# Mutational analysis of a minibinder against a TonB C-terminal domain-containing protein

Target, a TonB C-terminal domain-containing protein from Bacteroidota: MNKTISLLIMSVLLLTSALPAQEVSTVSKSRKKNIKNQLDYRYRGGFYSFEKLFNKNVTYPEVLQKNCIMGIVIVSFVVNCDGELTDFSIKNPIHPLINEQLAKFFDLTQGQWNTCEDEKYSRFEIPIQFRINDVETNMQDAVFVCVTDTPGYVCNDDSYYFKKAEKLLEKGNGKKAEKYLDILIKRDPYNIEYYEMKKEAISLFKK

Starting binder, 72 residues: MLEEEVRRVVREFLRKKGYVPERIKVVEGDIITAYVYGRDAEYGEPVFIMVFLIRDEETKKLRVIIFAVIEA

The site centers on a target helix bearing Ile192, Tyr195, Glu196, Lys198, Lys199, Ile202 and Ser203. The binder's strands lie against it, and a binder loop reaches target Gln38 and Tyr121 to Arg123. All structures and binding outcomes here are computational predictions, not measurements.

Each design mutates the baseline, the best binder so far, and is compared with it.

## Design 1: Ile31 to Phe, Phe52 to Leu

This pair is predicted to impair binding severely. In the baseline, binder loop residue Ile31 rests against target Lys199, Ile202 and Ser203, while Phe52 on strand 3 covers target Tyr195 and Lys199. The variant has no reliable pose. Crowding at 31 or lost aromatic surface at 52 could be responsible.

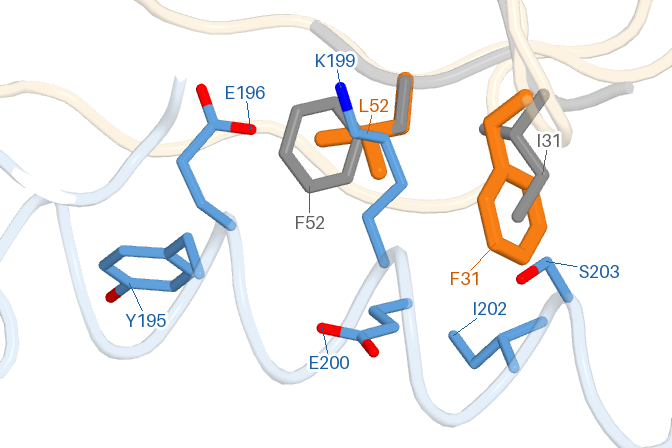
Ile31 to Phe and Phe52 to Leu on the baseline pose near target Tyr195, Lys199 and Ile202, with old side chains gray, new ones orange and target residues blue. Here and below, any dashes link polar atoms that lie close in one sampled model; the description keeps to bonds found in a majority of the models.

## Design 2: Ile66 to Leu, Glu71 to Leu

Computed binding is essentially unchanged, so the baseline stands. On strand 4, Leu66 keeps the contact with target Lys198 and adds Tyr195. Loop residue 71, previously peripheral, now lies against target Arg31 and Tyr190. The pose shifts and binder Ile70 leaves target Tyr195, perhaps offsetting the gains.

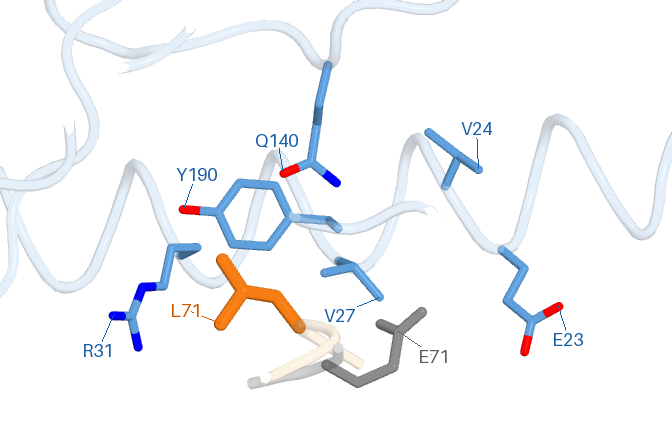
Glu71 to Leu, with target Val27, Arg31 and Tyr190.

## Design 3: Glu42 to Pro, Lys61 to Leu, Ile70 to Val

The design ranks lower and cannot be placed with confidence. Binder Glu42 hydrogen-bonds to the backbone of target Tyr121 to Arg123, which a proline side chain cannot do. Valine also shortens strand 4's Ile70, which touches target Tyr190, Ile192 and Tyr195. Lys61 has no stable contact to lose.

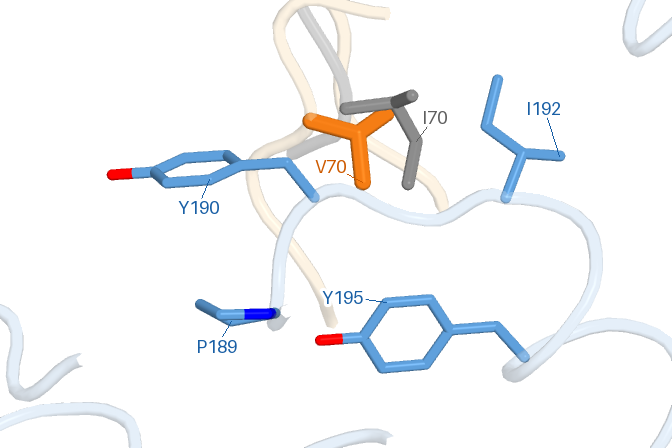
Ile70 to Val, with target Tyr190, Ile192 and Tyr195.

## Design 4: Lys25 to Val, Tyr37 to Val, Val69 to Trp

Computed binding drops sharply, and no convincing pose emerges. Of these three strand residues, only Val69 even grazes the target, at Pro189 and Tyr190. Contacts do not explain the loss, although such size changes might disturb the binder's own sheet.

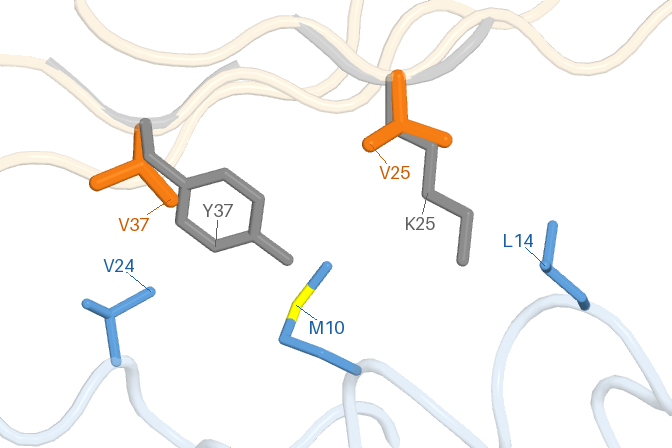
Lys25 to Val and Tyr37 to Val on the baseline pose, with target Met10, Leu14 and Val24.

## Design 5: Tyr37 to Glu, Glu42 to Asn, Glu45 to Tyr

These mutations are computed to be unfavorable. Asn42 touches target Arg123 but loses glutamate's backbone hydrogen bonds, plausibly because it is shorter. Position 37 stays off the interface, and Tyr45 meets target Arg31. In the shifted pose, binder Glu71 forms a salt bridge with that arginine but approaches the like-charged target Glu125.

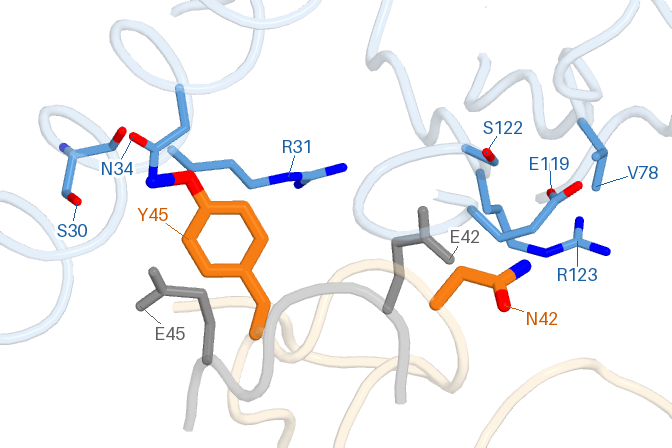
Glu42 to Asn and Glu45 to Tyr, with target Arg31, Asn34, Ser122 and Arg123.

## Design 6: Lys25 to Val, Ile31 to Tyr

The variant ranks far lower, with no dependable pose. As in design 1, a ring replaces Ile31, suggesting limited room beside target Lys199, Ile202 and Ser203. However, the noncontacting Lys25 to Val also appears in design 4 and could contribute.

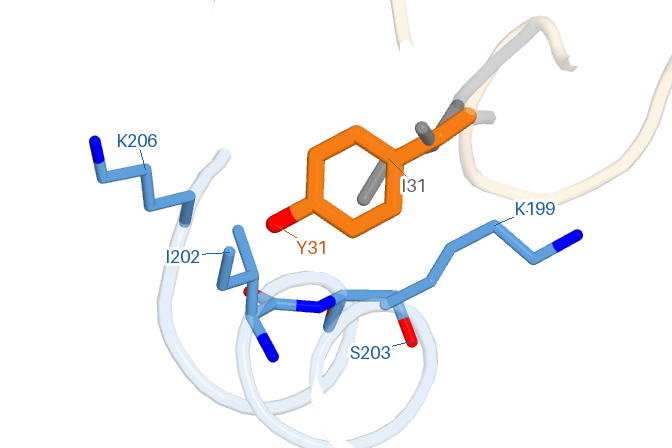
Ile31 to Tyr on the baseline pose, with target Lys199, Ile202 and Ser203.

## Design 7: Lys25 to Glu, Phe48 to Tyr, Ala68 to Val

Computed binding goes down, and the binder's placement becomes uncertain. The mutations add a hydroxyl to strand 3's Phe48, which sits on target Ile192, and bulk to strand 4's Ala68, which sits on target Tyr195. They also reverse a charge off the interface. No single cause can be isolated.

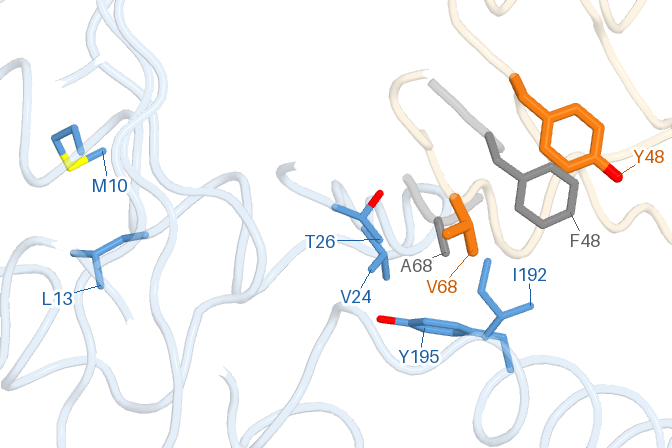
Ala68 to Val and Phe48 to Tyr, with target Ile192 and Tyr195.

## Design 8: Pro46 to Tyr, Ile70 to Ala

The pair is predicted to impair binding. Position 46 makes no lasting contact either way. Ala70 retains target Ile192 but no longer reaches Tyr190 or Tyr195. This lost nonpolar coverage is the likelier cause, despite a new salt bridge between binder Glu71 and target Arg31.

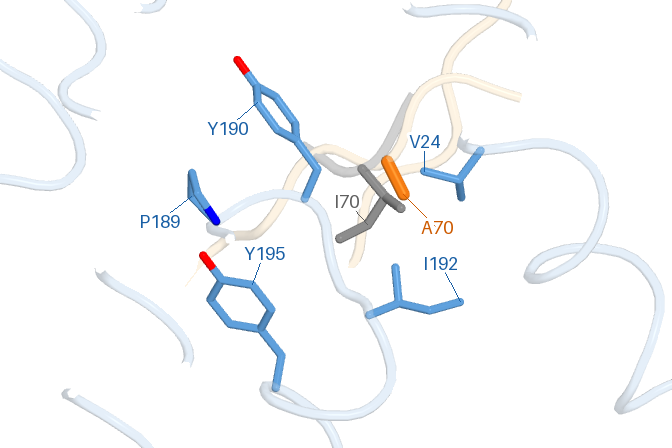
Ile70 to Ala, with target Tyr190, Ile192 and Tyr195.

## Design 9: Glu45 to Lys, Phe48 to Tyr, Glu71 to Arg

This combination is computed to be strongly unfavorable and yields no trustworthy pose. Binder Glu45 and Glu71 only skim the target, near Asn34 and Arg31 respectively. Making both positive could cause repulsion from target Arg31, though Tyr48 changes the Ile192 contact at the same time.

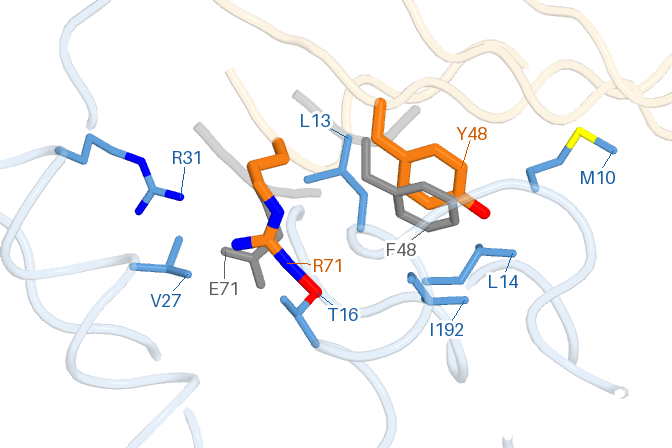
Glu71 to Arg and Phe48 to Tyr, with target Val27, Arg31 and Ile192.

## Design 10: Phe48 to Tyr, Ile65 to Leu

Computed binding falls steeply, and the pose is again unresolved. Both mutations are conservative, and strand 4's Ile65 has no persistent target contact. The hydroxyl near target Ile192 or altered packing within the binder might matter, but the contacts do not account for so large a loss.

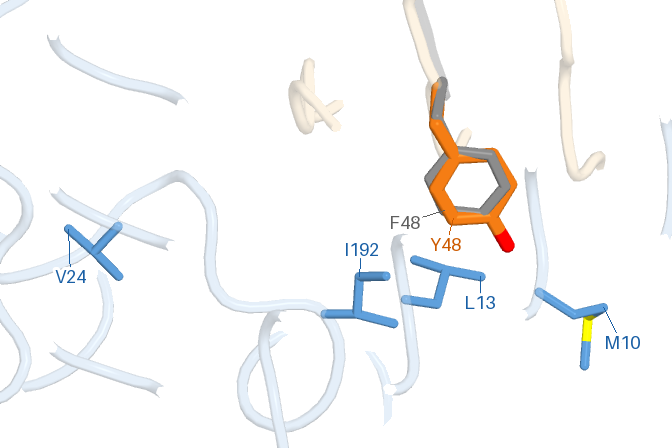
Phe48 to Tyr, with target Met10, Leu13 and Ile192.

## Design 11: Tyr35 to Lys, Phe52 to Glu

The design ranks much lower and has no credible pose. Strand 2's Tyr35 hydrogen-bonds to target Glu196, and Phe52 lies on target Tyr195 and Lys199. Although the new charges look complementary to Glu196 and Lys199, they apparently cannot replace the two rings.

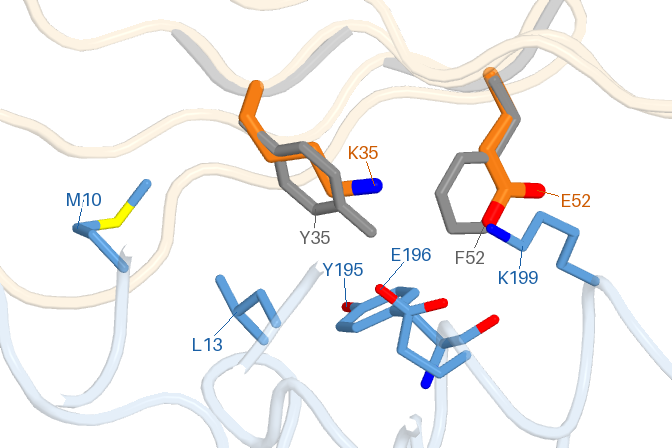
Phe52 to Glu and Tyr35 to Lys on the baseline pose, with target Tyr195, Glu196 and Lys199.

## Design 12: Glu45 to Gln, Met50 to Leu

These strand 3 mutations are predicted to improve binding, and both enter the baseline. Gln45, like glutamate, only brushes target Asn34. Leu50 retains target Tyr195 but loses methionine's contact with Ile192. The contacts do not explain the gain. A less flexible side chain at 50 or the charge removed at 45 may help.

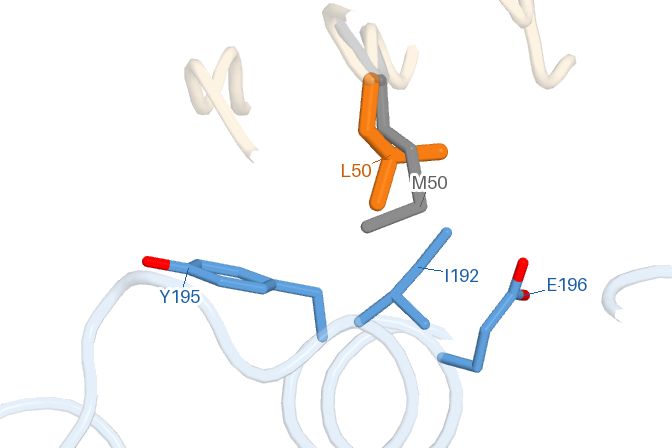
Met50 to Leu, with target Ile192, Tyr195 and Glu196.

## Design 13: Glu42 to Gln, Tyr43 to Trp, Glu57 to Tyr

The variant ranks level with the baseline and is not adopted. Gln42 keeps the backbone hydrogen bonds to target Ser122 and Arg123 and adds Tyr121, suggesting that reach matters more than charge. Trp43 loses the hydrogen bond to target Gln38 but lies against Asn34, Gln38 and Tyr121. Position 57 remains off the interface.

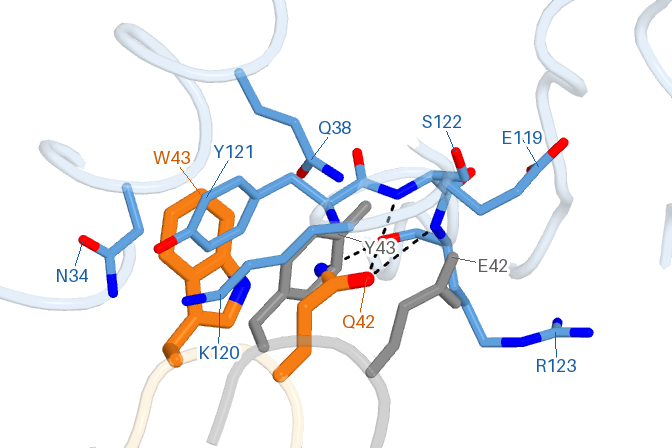
Glu42 to Gln and Tyr43 to Trp, with target Asn34, Gln38 and Tyr121 to Arg123.

## Design 14: Thr33 to Gly, Glu42 to Asp, Glu57 to Arg

Computed binding goes down. Gly33 on strand 2 loses the hydrogen bond to target Lys199, and Asp42 loses those to the target backbone despite keeping its charge. Arg57 only grazes target Lys207. The pose shifts, and removal of either polar anchor could explain the decline.

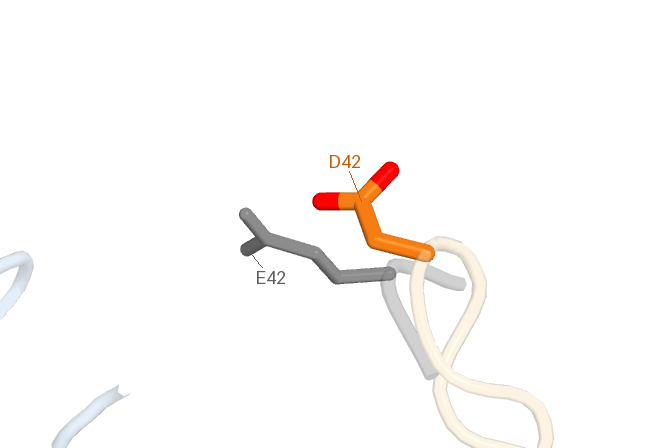
Glu42 to Asp, with the baseline binder laid onto the new pose and no target residue near enough to draw.

## Design 15: Thr33 to Ser, Ile54 to Glu, Glu71 to Phe

Together these are predicted to improve binding greatly, and all three are carried forward. Ser33 preserves the hydrogen bond to target Lys199. On strand 3, Glu54 forms a salt bridge with target Lys206, where isoleucine had no stable contact. Phe71 exchanges target Val27 for Arg31, whose guanidinium group can pair well with a ring. As the pose shifts, binder Tyr35 gains contacts with target Val12, Glu196 and Lys199. The credit cannot be divided among the mutations.

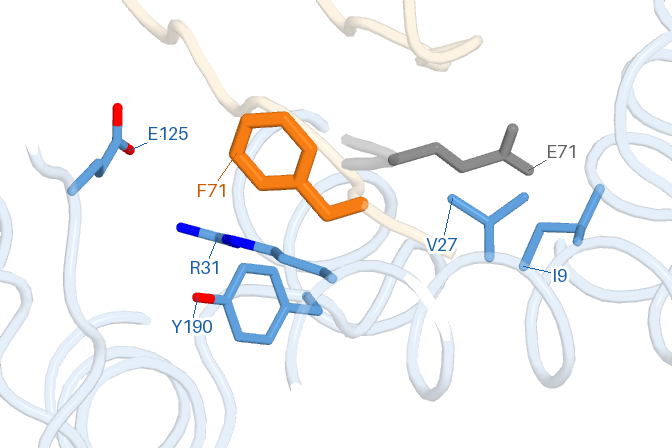
Glu71 to Phe, with target Val27, Arg31 and Tyr190.

## Design 16: Ser33 to Thr, Phe52 to Tyr, Phe71 to Arg

The design ranks far below the new baseline. Thr33 still bonds to target Lys199, and Tyr52 keeps its packing while adding a hydrogen bond to the backbone of target Tyr195. Arg71 leaves target Arg31, as like charges might, and binder Tyr35 loses its packing on target Val12 and Glu196. Position 71 is a plausible but unproven cause.

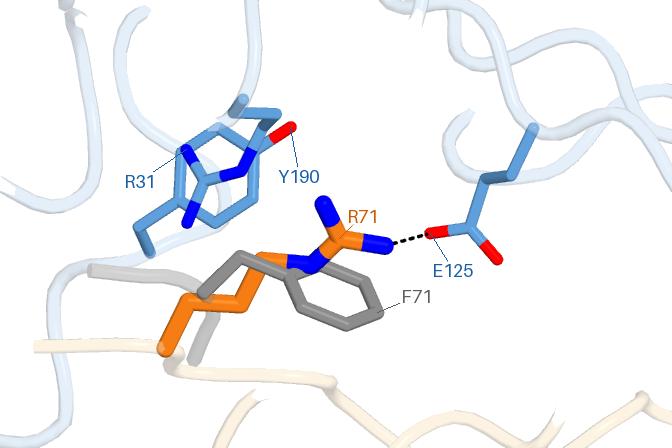
Phe71 to Arg, with target Arg31, Glu125 and Tyr190.

## Design 17: Arg23 to Glu, Phe48 to Tyr

The pair is computed to be neutral, and the baseline is kept. Position 23 on strand 1 gives up marginal contacts with target Leu15 to Ser17. Tyr48 stays on target Ile192 but leaves Thr16. Tyrosine is therefore tolerated here, so the losses in designs 7, 9 and 10 may reflect its companion mutations or the earlier baseline.

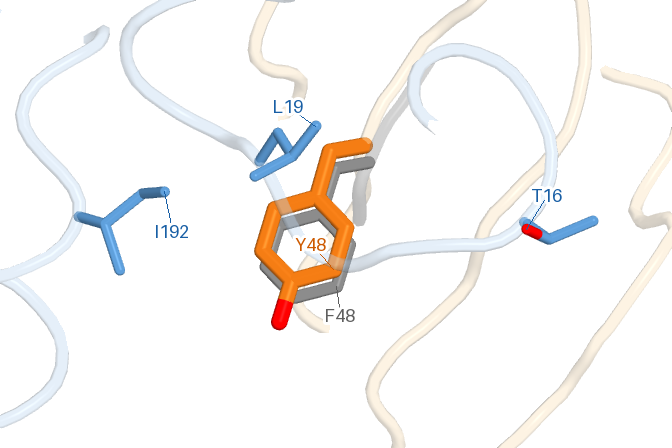
Phe48 to Tyr, with target Thr16, Leu19 and Ile192.

## Design 18: Asp30 to Tyr, Leu50 to Trp, Ala72 to Arg

The mutations are predicted to impair binding heavily, leaving no well-defined pose. In this baseline, Leu50 fits against target Ile192 and Tyr195, while terminal Ala72 touches target Val24 and shares a backbone hydrogen bond with Ser28. Larger residues may crowd either place. Asp30 lies at the edge, near target Ser203 and Lys207.

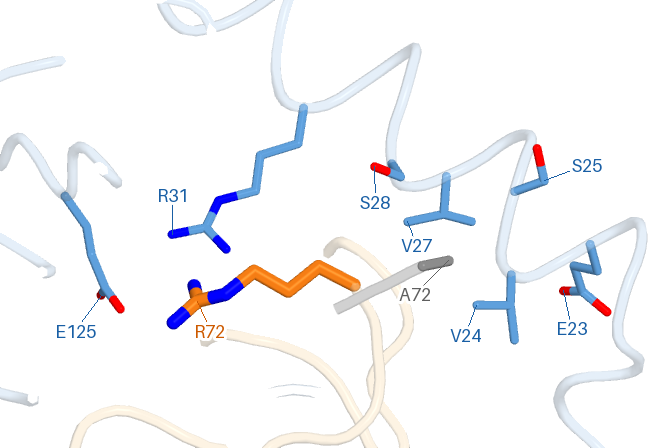
Ala72 to Arg on the baseline pose, with target Val24, Ser28 and Arg31.

## The final design

Design 15 is the best overall and ranks far above the start, with a confidently modelled interface. It carries Thr33 to Ser, Glu45 to Gln, Met50 to Leu, Ile54 to Glu and Glu71 to Phe.

Final sequence: MLEEEVRRVVREFLRKKGYVPERIKVVEGDIISAYVYGRDAEYGQPVFILVFLERDEETKKLRVIIFAVIFA

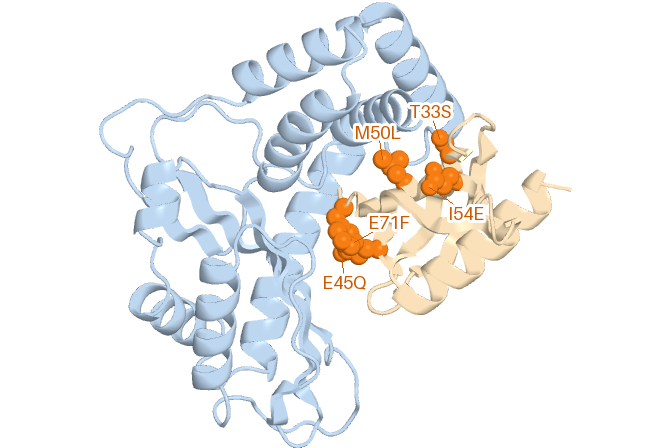
The final complex, with the target pale blue, the binder pale orange and side chains that differ from the start as orange spheres.

## What the predictions favor

The predictions favor a nonpolar binder face along the target helix from Ile192 to Ser203, formed by Ile31, Phe48, Leu50, Phe52, Ile65, Ile66, Ala68 and Ile70. Around it, they favor a small hydroxyl residue at 33 for target Lys199, tyrosine at 35 for target Glu196, and glutamate at 54 for target Lys206. Binder position 42 appears to need the length of glutamate or glutamine to reach the target backbone at Ser122 and Arg123, with an aromatic neighbor at 43. The best design also places a ring at 71 against target Arg31 and a neutral glutamine at 45, which hydrogen-bonds to target Ser30.

Lower-ranking designs suggest avoiding rings at 31, tryptophan at 50, charges at 35 and 52, glycine at 33, shorter side chains at 42 and 70, and arginine at 71 or 72. Because every design combines mutations, each of these preferences remains an inference.